Researcher: What surface does the binder cover on this target, a four-helix bundle copper-binding protein from Sphingobacterium?

Modeller: A mostly helical face, where charged side chains lie among histidines and hydrophobic patches. The structures here are modelled, and every effect on binding is predicted from them rather than measured.

Researcher: The target sequence is: MDKQEYQHCIAACWQCITACQHCTLASTKEHDIAIKAKCIALNIECAIICTSTAQLLAINSFYAKELIKICAEICSNCAEECFKHHEEYCQSCAKACERCAIACHAILA

The starting design, a 90-residue minibinder, is: GAEPILRMEGIDDPELERKLWRIMDAFLGEDPNPPPLEMRVEKLGENLYRVTVRDRETGEVVEVEVPEKSKLKEAASVALYRYGELRRRR

Modelled complex:
């Protein structure tokens, strides 16, 4: 086990969870929430997968790397959607999701 | 300032270039003094691609090679991560 890579990825996952939850809540307060519907759905999905991924990594689960494959893809898709929205909370979320995907790829390499 | 640089050689793919910029921008974050990185992405042969991350100030270089264009985003991520490890150890 490379403990530095795992700890880095765990931290990136929690940062991503926080950003996604903040982005979700902020998005529901928009006057035209329909514009944010896809962003909200992807943020919820991303927070779910990052939560599980971080916990499996923390217990050194044999299955962590399989979940990381899915986590990297979901985080990348979330980042791509969030990038399309000009609000600072969407842009910050997109960057947090991308950093999480970067950390996931480092483990899989 | 020392703006990041992205160079695509032998690859004409604006969508991939946009995604690589996004990955590099996310890596650099909101650091007020980001390192002056250059990422070079090269097609070297039919089944060989290389991503090079270079710190233009220190000259430090990380290279990652992959056999397919579809792996270049992952290669860029790995190269940036490894560069970050080297910087933290200094």

Which parts meet?

Modeller: The binder's first helix lies against target Phe83 and the stretch from Lys95 to Ile102. Its second covers Ile102 to Ala109 and reaches Glu5 and His8. Each round edits the best design so far, called the parent.

Researcher: Is arginine in place of Tyr81, in the second helix, bad news for binding?

Modeller: Yes, the prediction is worse. Tyr81 rests on target Glu5, His8 and Ala106. Arginine makes a salt bridge to Glu5 and a hydrogen bond to His8, and touches Ile102 and Ala106, but binder Asp25 and Ala26 lose contact with target Lys95. The polar gains apparently cannot replace the ring's fit, so tyrosine stays.

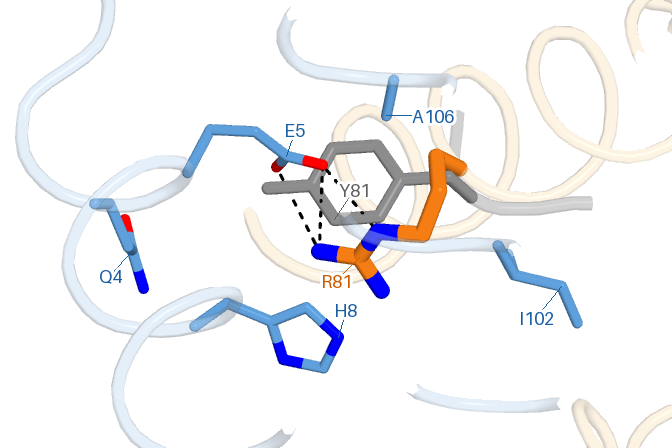
Arginine (orange) in place of Tyr81 (gray), with target residues in blue, including Glu5, His8 and Ala106. Dashes in these pictures mark polar contacts in a single prediction; only those that persist from model to model count as bonds in the text.

Researcher: Does threonine in place of Ala26, in the first helix, impair binding?

Modeller: Yes, severely, by prediction. Ala26 nestles against target Lys95 and Glu98, and its backbone hydrogen-bonds to Arg99. Threonine touches Glu98 and Arg99 but loses Lys95 and that bond, and the Asp25 salt bridge goes too. The space seems too tight for a branched side chain.

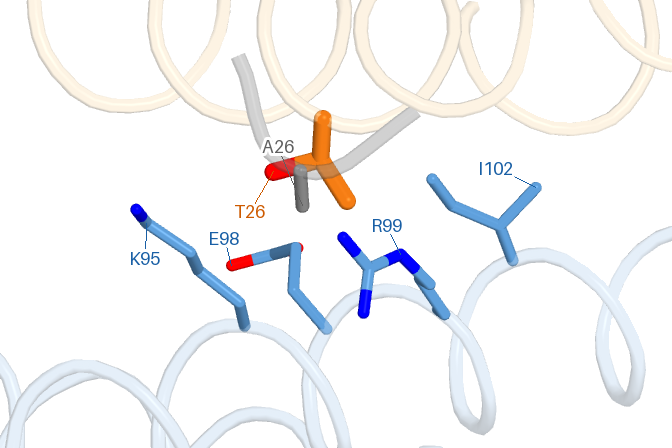
Threonine in place of Ala26, with target Lys95, Glu98 and Arg99.

Researcher: Were the binder to carry tyrosine in place of Ile23, how would it fare?

Modeller: Likely far worse than the parent. Ile23, in the first helix, leans on target Glu98 and Ile102. With tyrosine, no reliable bound arrangement emerges, so crowding by the ring is only a guess.

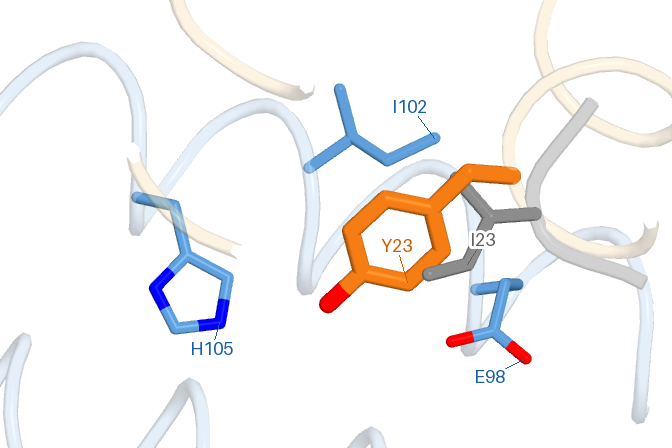
Tyrosine in place of Ile23, with target Glu98, Ile102 and His105.

Researcher: Might tryptophan in place of Glu74 be expected to weaken binding?

Modeller: Yes, much poorer binding is expected. Glu74, in the second helix, lies against target His105. Tryptophan might seem a good partner for that ring, but the variant's placement is too uncertain to explain the loss.

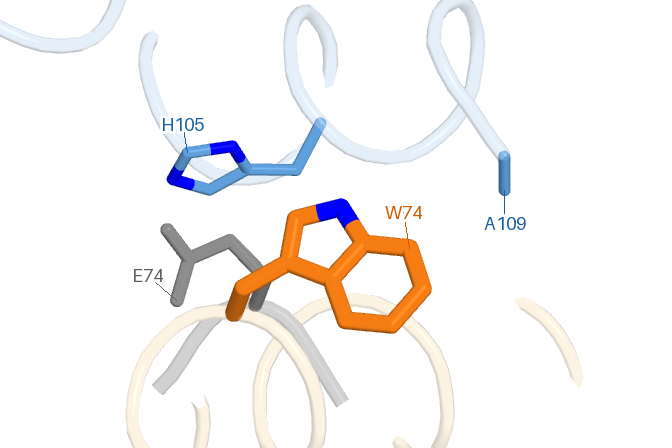
Tryptophan in place of Glu74, with target His105 and Ala109.

Researcher: With threonine in place of Val78, would it bind less well than the parent?

Modeller: Yes, far less well in the prediction. Val78, also in the second helix, contacts target His105 and Ala109. Threonine has a similar shape with a hydroxyl replacing a methyl, so this spot may need a nonpolar group, though no trustworthy complex is available to check.

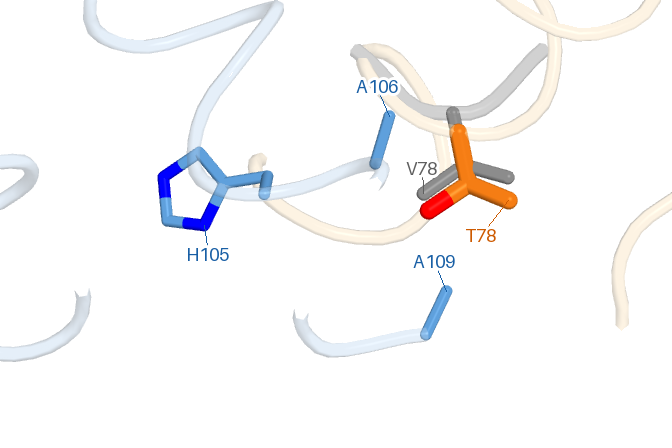
Threonine in place of Val78, with target His105, Ala106 and Ala109.

Researcher: Is leucine in place of Tyr81 bad news?

Modeller: Yes, predicted binding drops. Leucine keeps target His8 and Ala106 and adds Ile102, but misses Glu5. As with arginine, binder Asp25 and Ala26 let go of Lys95, suggesting that the ring helps seat the whole binder.

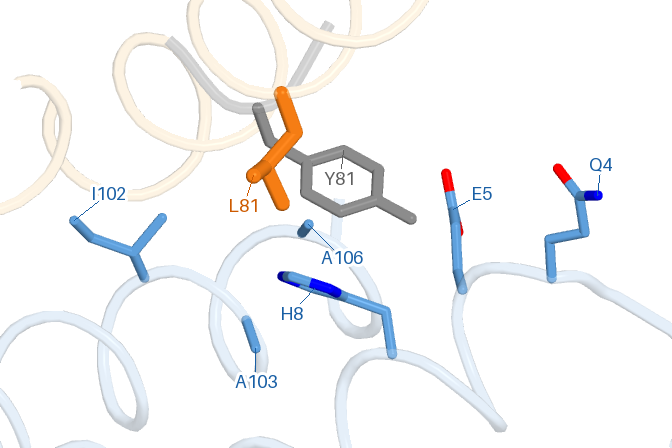
Leucine in place of Tyr81, with target Glu5, His8, Ile102 and Ala106.

Researcher: Does isoleucine in place of Asp25, in the first helix, impair binding?

Modeller: No, it improves predicted binding, and this variant becomes the parent. Asp25 forms a salt bridge with target Lys95, which isoleucine only grazes. The contacts do not explain the gain, though exposed salt bridges often contribute little because water competes for both charges.

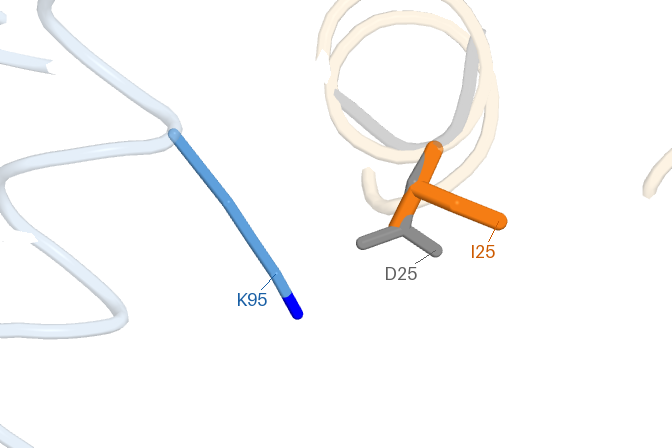
Isoleucine in place of Asp25, with target Lys95.

Researcher: How would phenylalanine in place of Ile23 fare against this parent?

Modeller: Likely worse. It keeps isoleucine's contacts with target Glu98 and Ile102 and adds His105, while binder Lys19 gains a hydrogen bond to target Ser76. Extra contacts need not mean a better fit. Taken with tyrosine, this suggests rings suit the site poorly, and isoleucine stays.

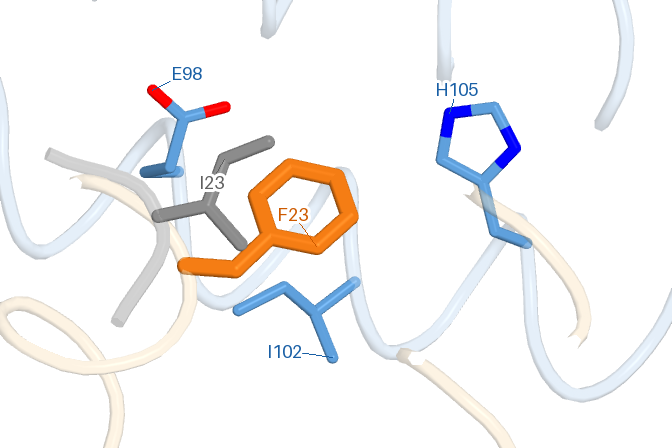
Phenylalanine in place of Ile23, with target Glu98, Ile102 and His105.

Researcher: Might threonine in place of Ser77 be expected to bind more poorly?

Modeller: Yes, much poorer binding is expected. Ser77, in the second helix, sits against target Ile102 and His105. Threonine adds just a methyl, yet the variant has no dependable docked position. Lack of room is a plausible but unconfirmed cause.

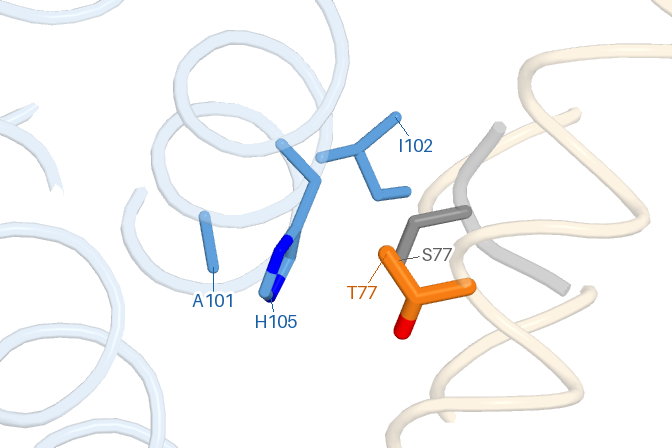
Threonine in place of Ser77, with target Ala101, Ile102 and His105.

Researcher: Would proline in place of Tyr81 bind less well?

Modeller: Yes, far less well by prediction, with no convincing complex. Proline removes the ring that spans target Glu5, His8 and Ala106. It also lacks a backbone amide hydrogen, so it may distort the binder's helix.

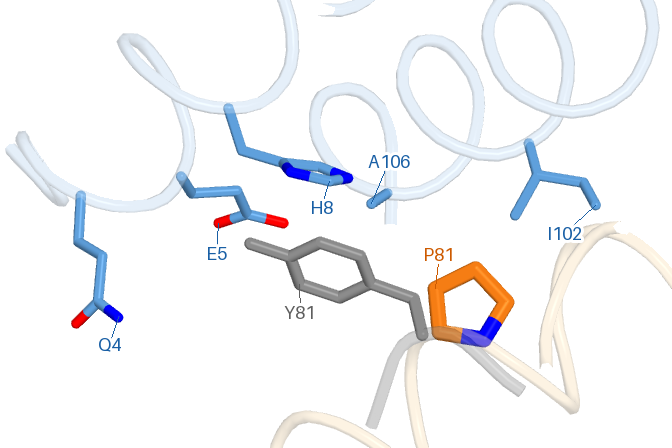
Proline in place of Tyr81, with target Glu5, His8 and Ala106.

Researcher: And is valine in place of Tyr81 bad news?

Modeller: Yes, it is predicted to bind worse. Valine touches target Ile102 and Ala106 but reaches neither Glu5 nor His8. Binder Glu15 is no longer near the like-charged target Glu80, which evidently does not compensate. Tyrosine's reach and flat face together seem to matter.

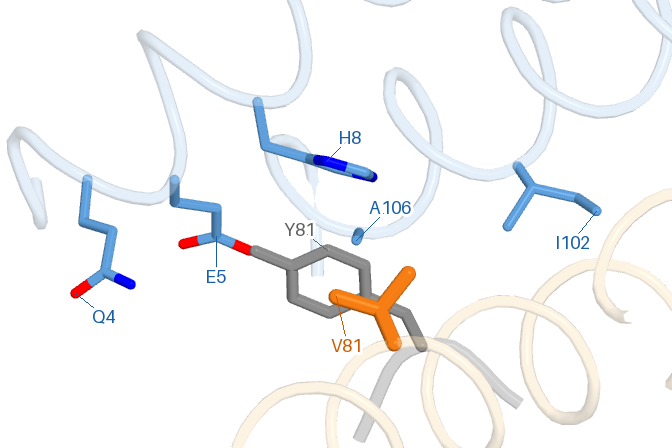
Valine in place of Tyr81, with target Glu5, His8, Ile102 and Ala106.

Researcher: Does isoleucine in place of Ala26 impair binding?

Modeller: Yes, the computed loss is large. Like threonine, it trades alanine's contact with target Lys95 for Arg99 while keeping Glu98, and binder Lys73 gains a hydrogen bond to target Ser76. Polar and nonpolar replacements both fare badly, which points to size.

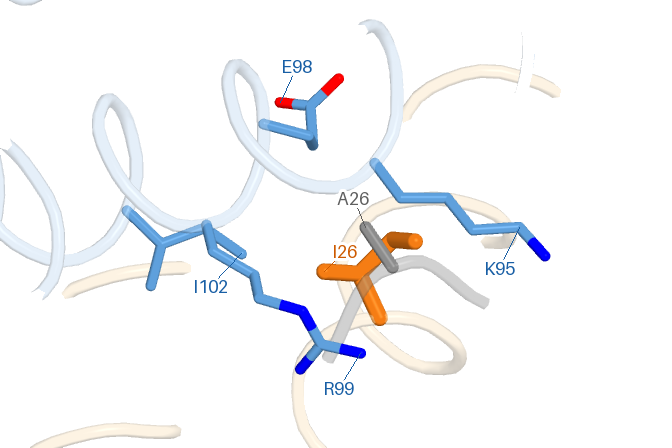
Isoleucine in place of Ala26, with target Lys95, Glu98 and Arg99.

Researcher: Were the binder to carry asparagine in place of Glu74, how would it do?

Modeller: Likely far worse than the parent. Asparagine keeps the contact with target His105 and even adds a hydrogen bond to it, while Glu30, in a binder loop, loses touch with target Arg99. Those changes do not readily explain so large a drop.

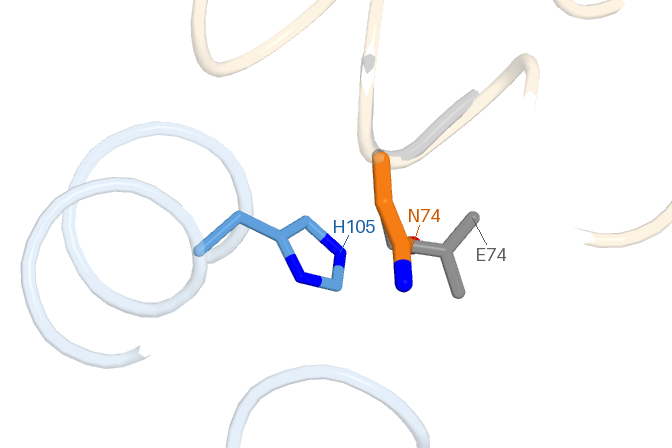
Asparagine in place of Glu74, with target His105.

Researcher: Might leucine in place of Val78 be expected to bind more poorly?

Modeller: Yes, poorer binding is expected. Leucine holds on to target Ala109 but loses His105. It is nonpolar like valine, so its longer shape is the likely problem, and valine stays.

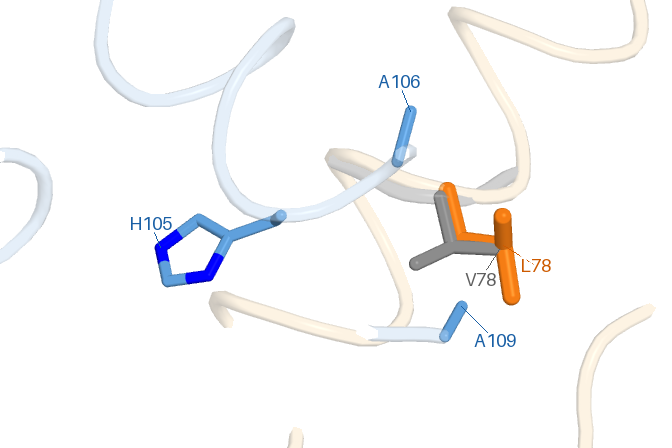
Leucine in place of Val78, with target His105, Ala106 and Ala109.

Researcher: Would serine in place of Glu74 bind less well than the parent?

Modeller: No, about as well in the prediction, and the parent is kept. Serine still touches target His105, so a negative charge seems unnecessary here. Binder Glu30 loses Arg99 just as with asparagine, so that loss alone is unlikely to explain asparagine's result.

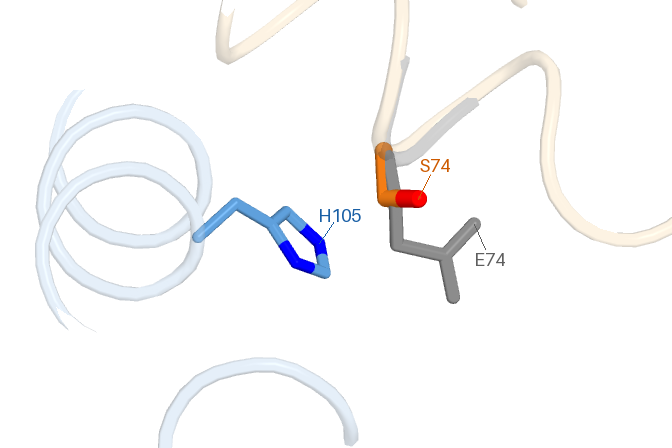
Serine in place of Glu74, with target His105.

Researcher: Is histidine in place of Arg22, in the first helix, bad news?

Modeller: No, it is predicted to be good news, and this becomes the parent. Histidine keeps arginine's contact with target Phe83 and adds a hydrogen bond to Glu80. Binder Ile25 now meets Phe83 as well, and Glu30 exchanges target Arg99 for a hydrogen bond to Ser92. The compact ring may let this helix settle more snugly.

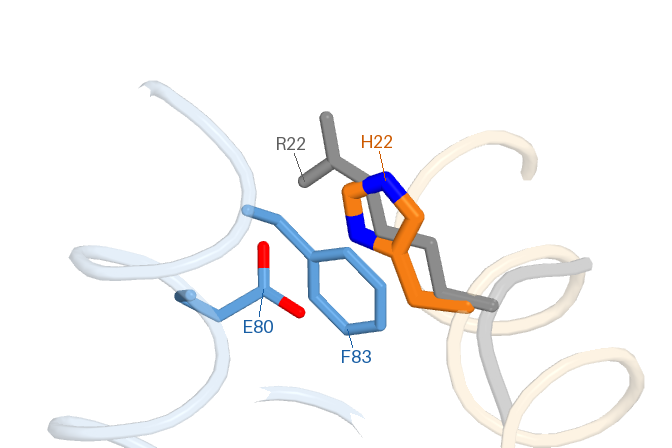
Histidine in place of Arg22, with target Glu80 and Phe83.

Researcher: Does lysine in place of Ile25 impair binding?

Modeller: Yes, greatly, by prediction. Isoleucine rests on target Phe83, whereas lysine finds no lasting partner, and the bond from binder Glu30 to Ser92 disappears. Target Lys95 may repel it. With aspartate also behind isoleucine, this position seems to prefer a nonpolar side chain, and isoleucine stays.

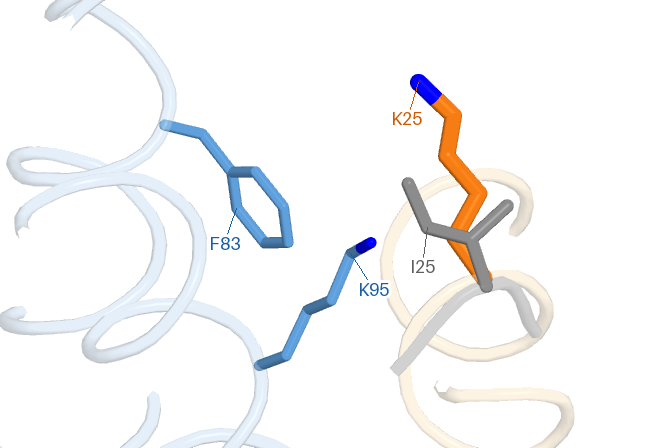
Lysine in place of Ile25, with target Phe83 and Lys95.

Researcher: How would leucine in place of Ala26 fare?

Modeller: Likely far worse than the parent. Alanine fits against target Lys95 and Glu98 with its backbone bonded to Arg99, while leucine yields no credible bound structure. That is consistent with a space too small for any of these larger residues.

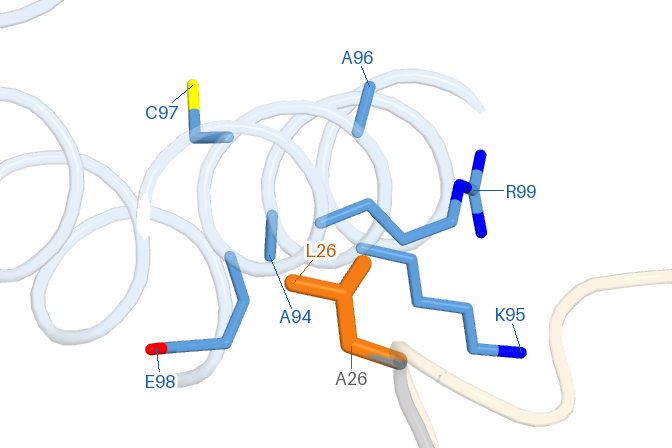
Leucine in place of Ala26, laid onto the earlier design's pose, with target Lys95, Glu98 and Arg99.

Researcher: Might leucine in place of Glu74 be expected to bind more poorly?

Modeller: Yes, much poorer binding is expected. Leucine still touches target His105, but binder Glu30 loses its bond to Ser92. Every modelled side chain with a clear position here touches His105, so that contact cannot explain their differences.

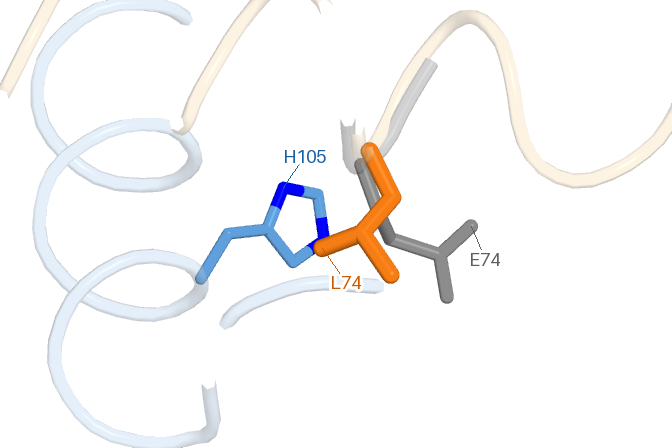
Leucine in place of Glu74, with target His105.

Researcher: Which design comes out best overall?

Modeller: The one carrying isoleucine in place of Asp25 and histidine in place of Arg22. It is predicted to bind far better than the start, with a confidently modelled interface.

Its sequence is: GAEPILRMEGIDDPELERKLWHIMIAFLGEDPNPPPLEMRVEKLGENLYRVTVRDRETGEVVEVEVPEKSKLKEAASVALYRYGELRRRR

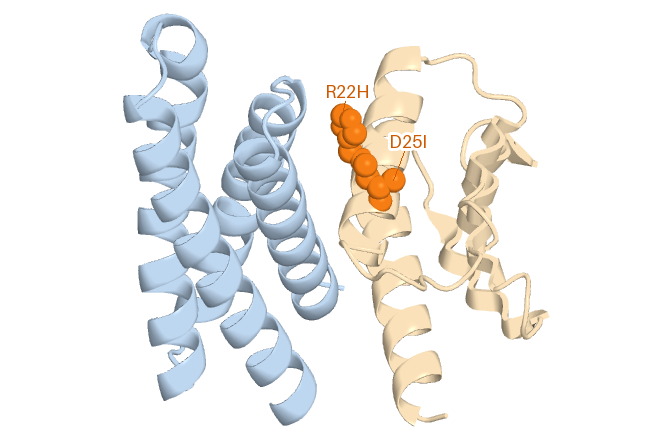
The final complex, with the target pale blue, the binder pale orange and the side chains changed from the start as orange spheres.

Researcher: What does this target want from a binder?

Modeller: On the binder's first helix, the predictions favor His22 bonding to target Glu80, and both His22 and nonpolar Ile25 resting on Phe83. They favor Ile23 over aromatic rings against target Ile102, and tiny Ala26 beside Lys95 and Glu98, with its backbone bonded to Arg99.

On the second helix, they favor small Ser77 against target Ile102 and His105, compact nonpolar Val78 by Ala109, and the Tyr81 ring across Glu5, His8 and Ala106. Position 74 accepts glutamate or serine, but tryptophan, asparagine and leucine fare badly.

They argue against extra bulk at binder positions 26 and 77, charge at 25, threonine or leucine at 78, and giving up the ring at 81, especially for proline. On this surface, close fit appears to count for more than an added salt bridge or hydrogen bond alone.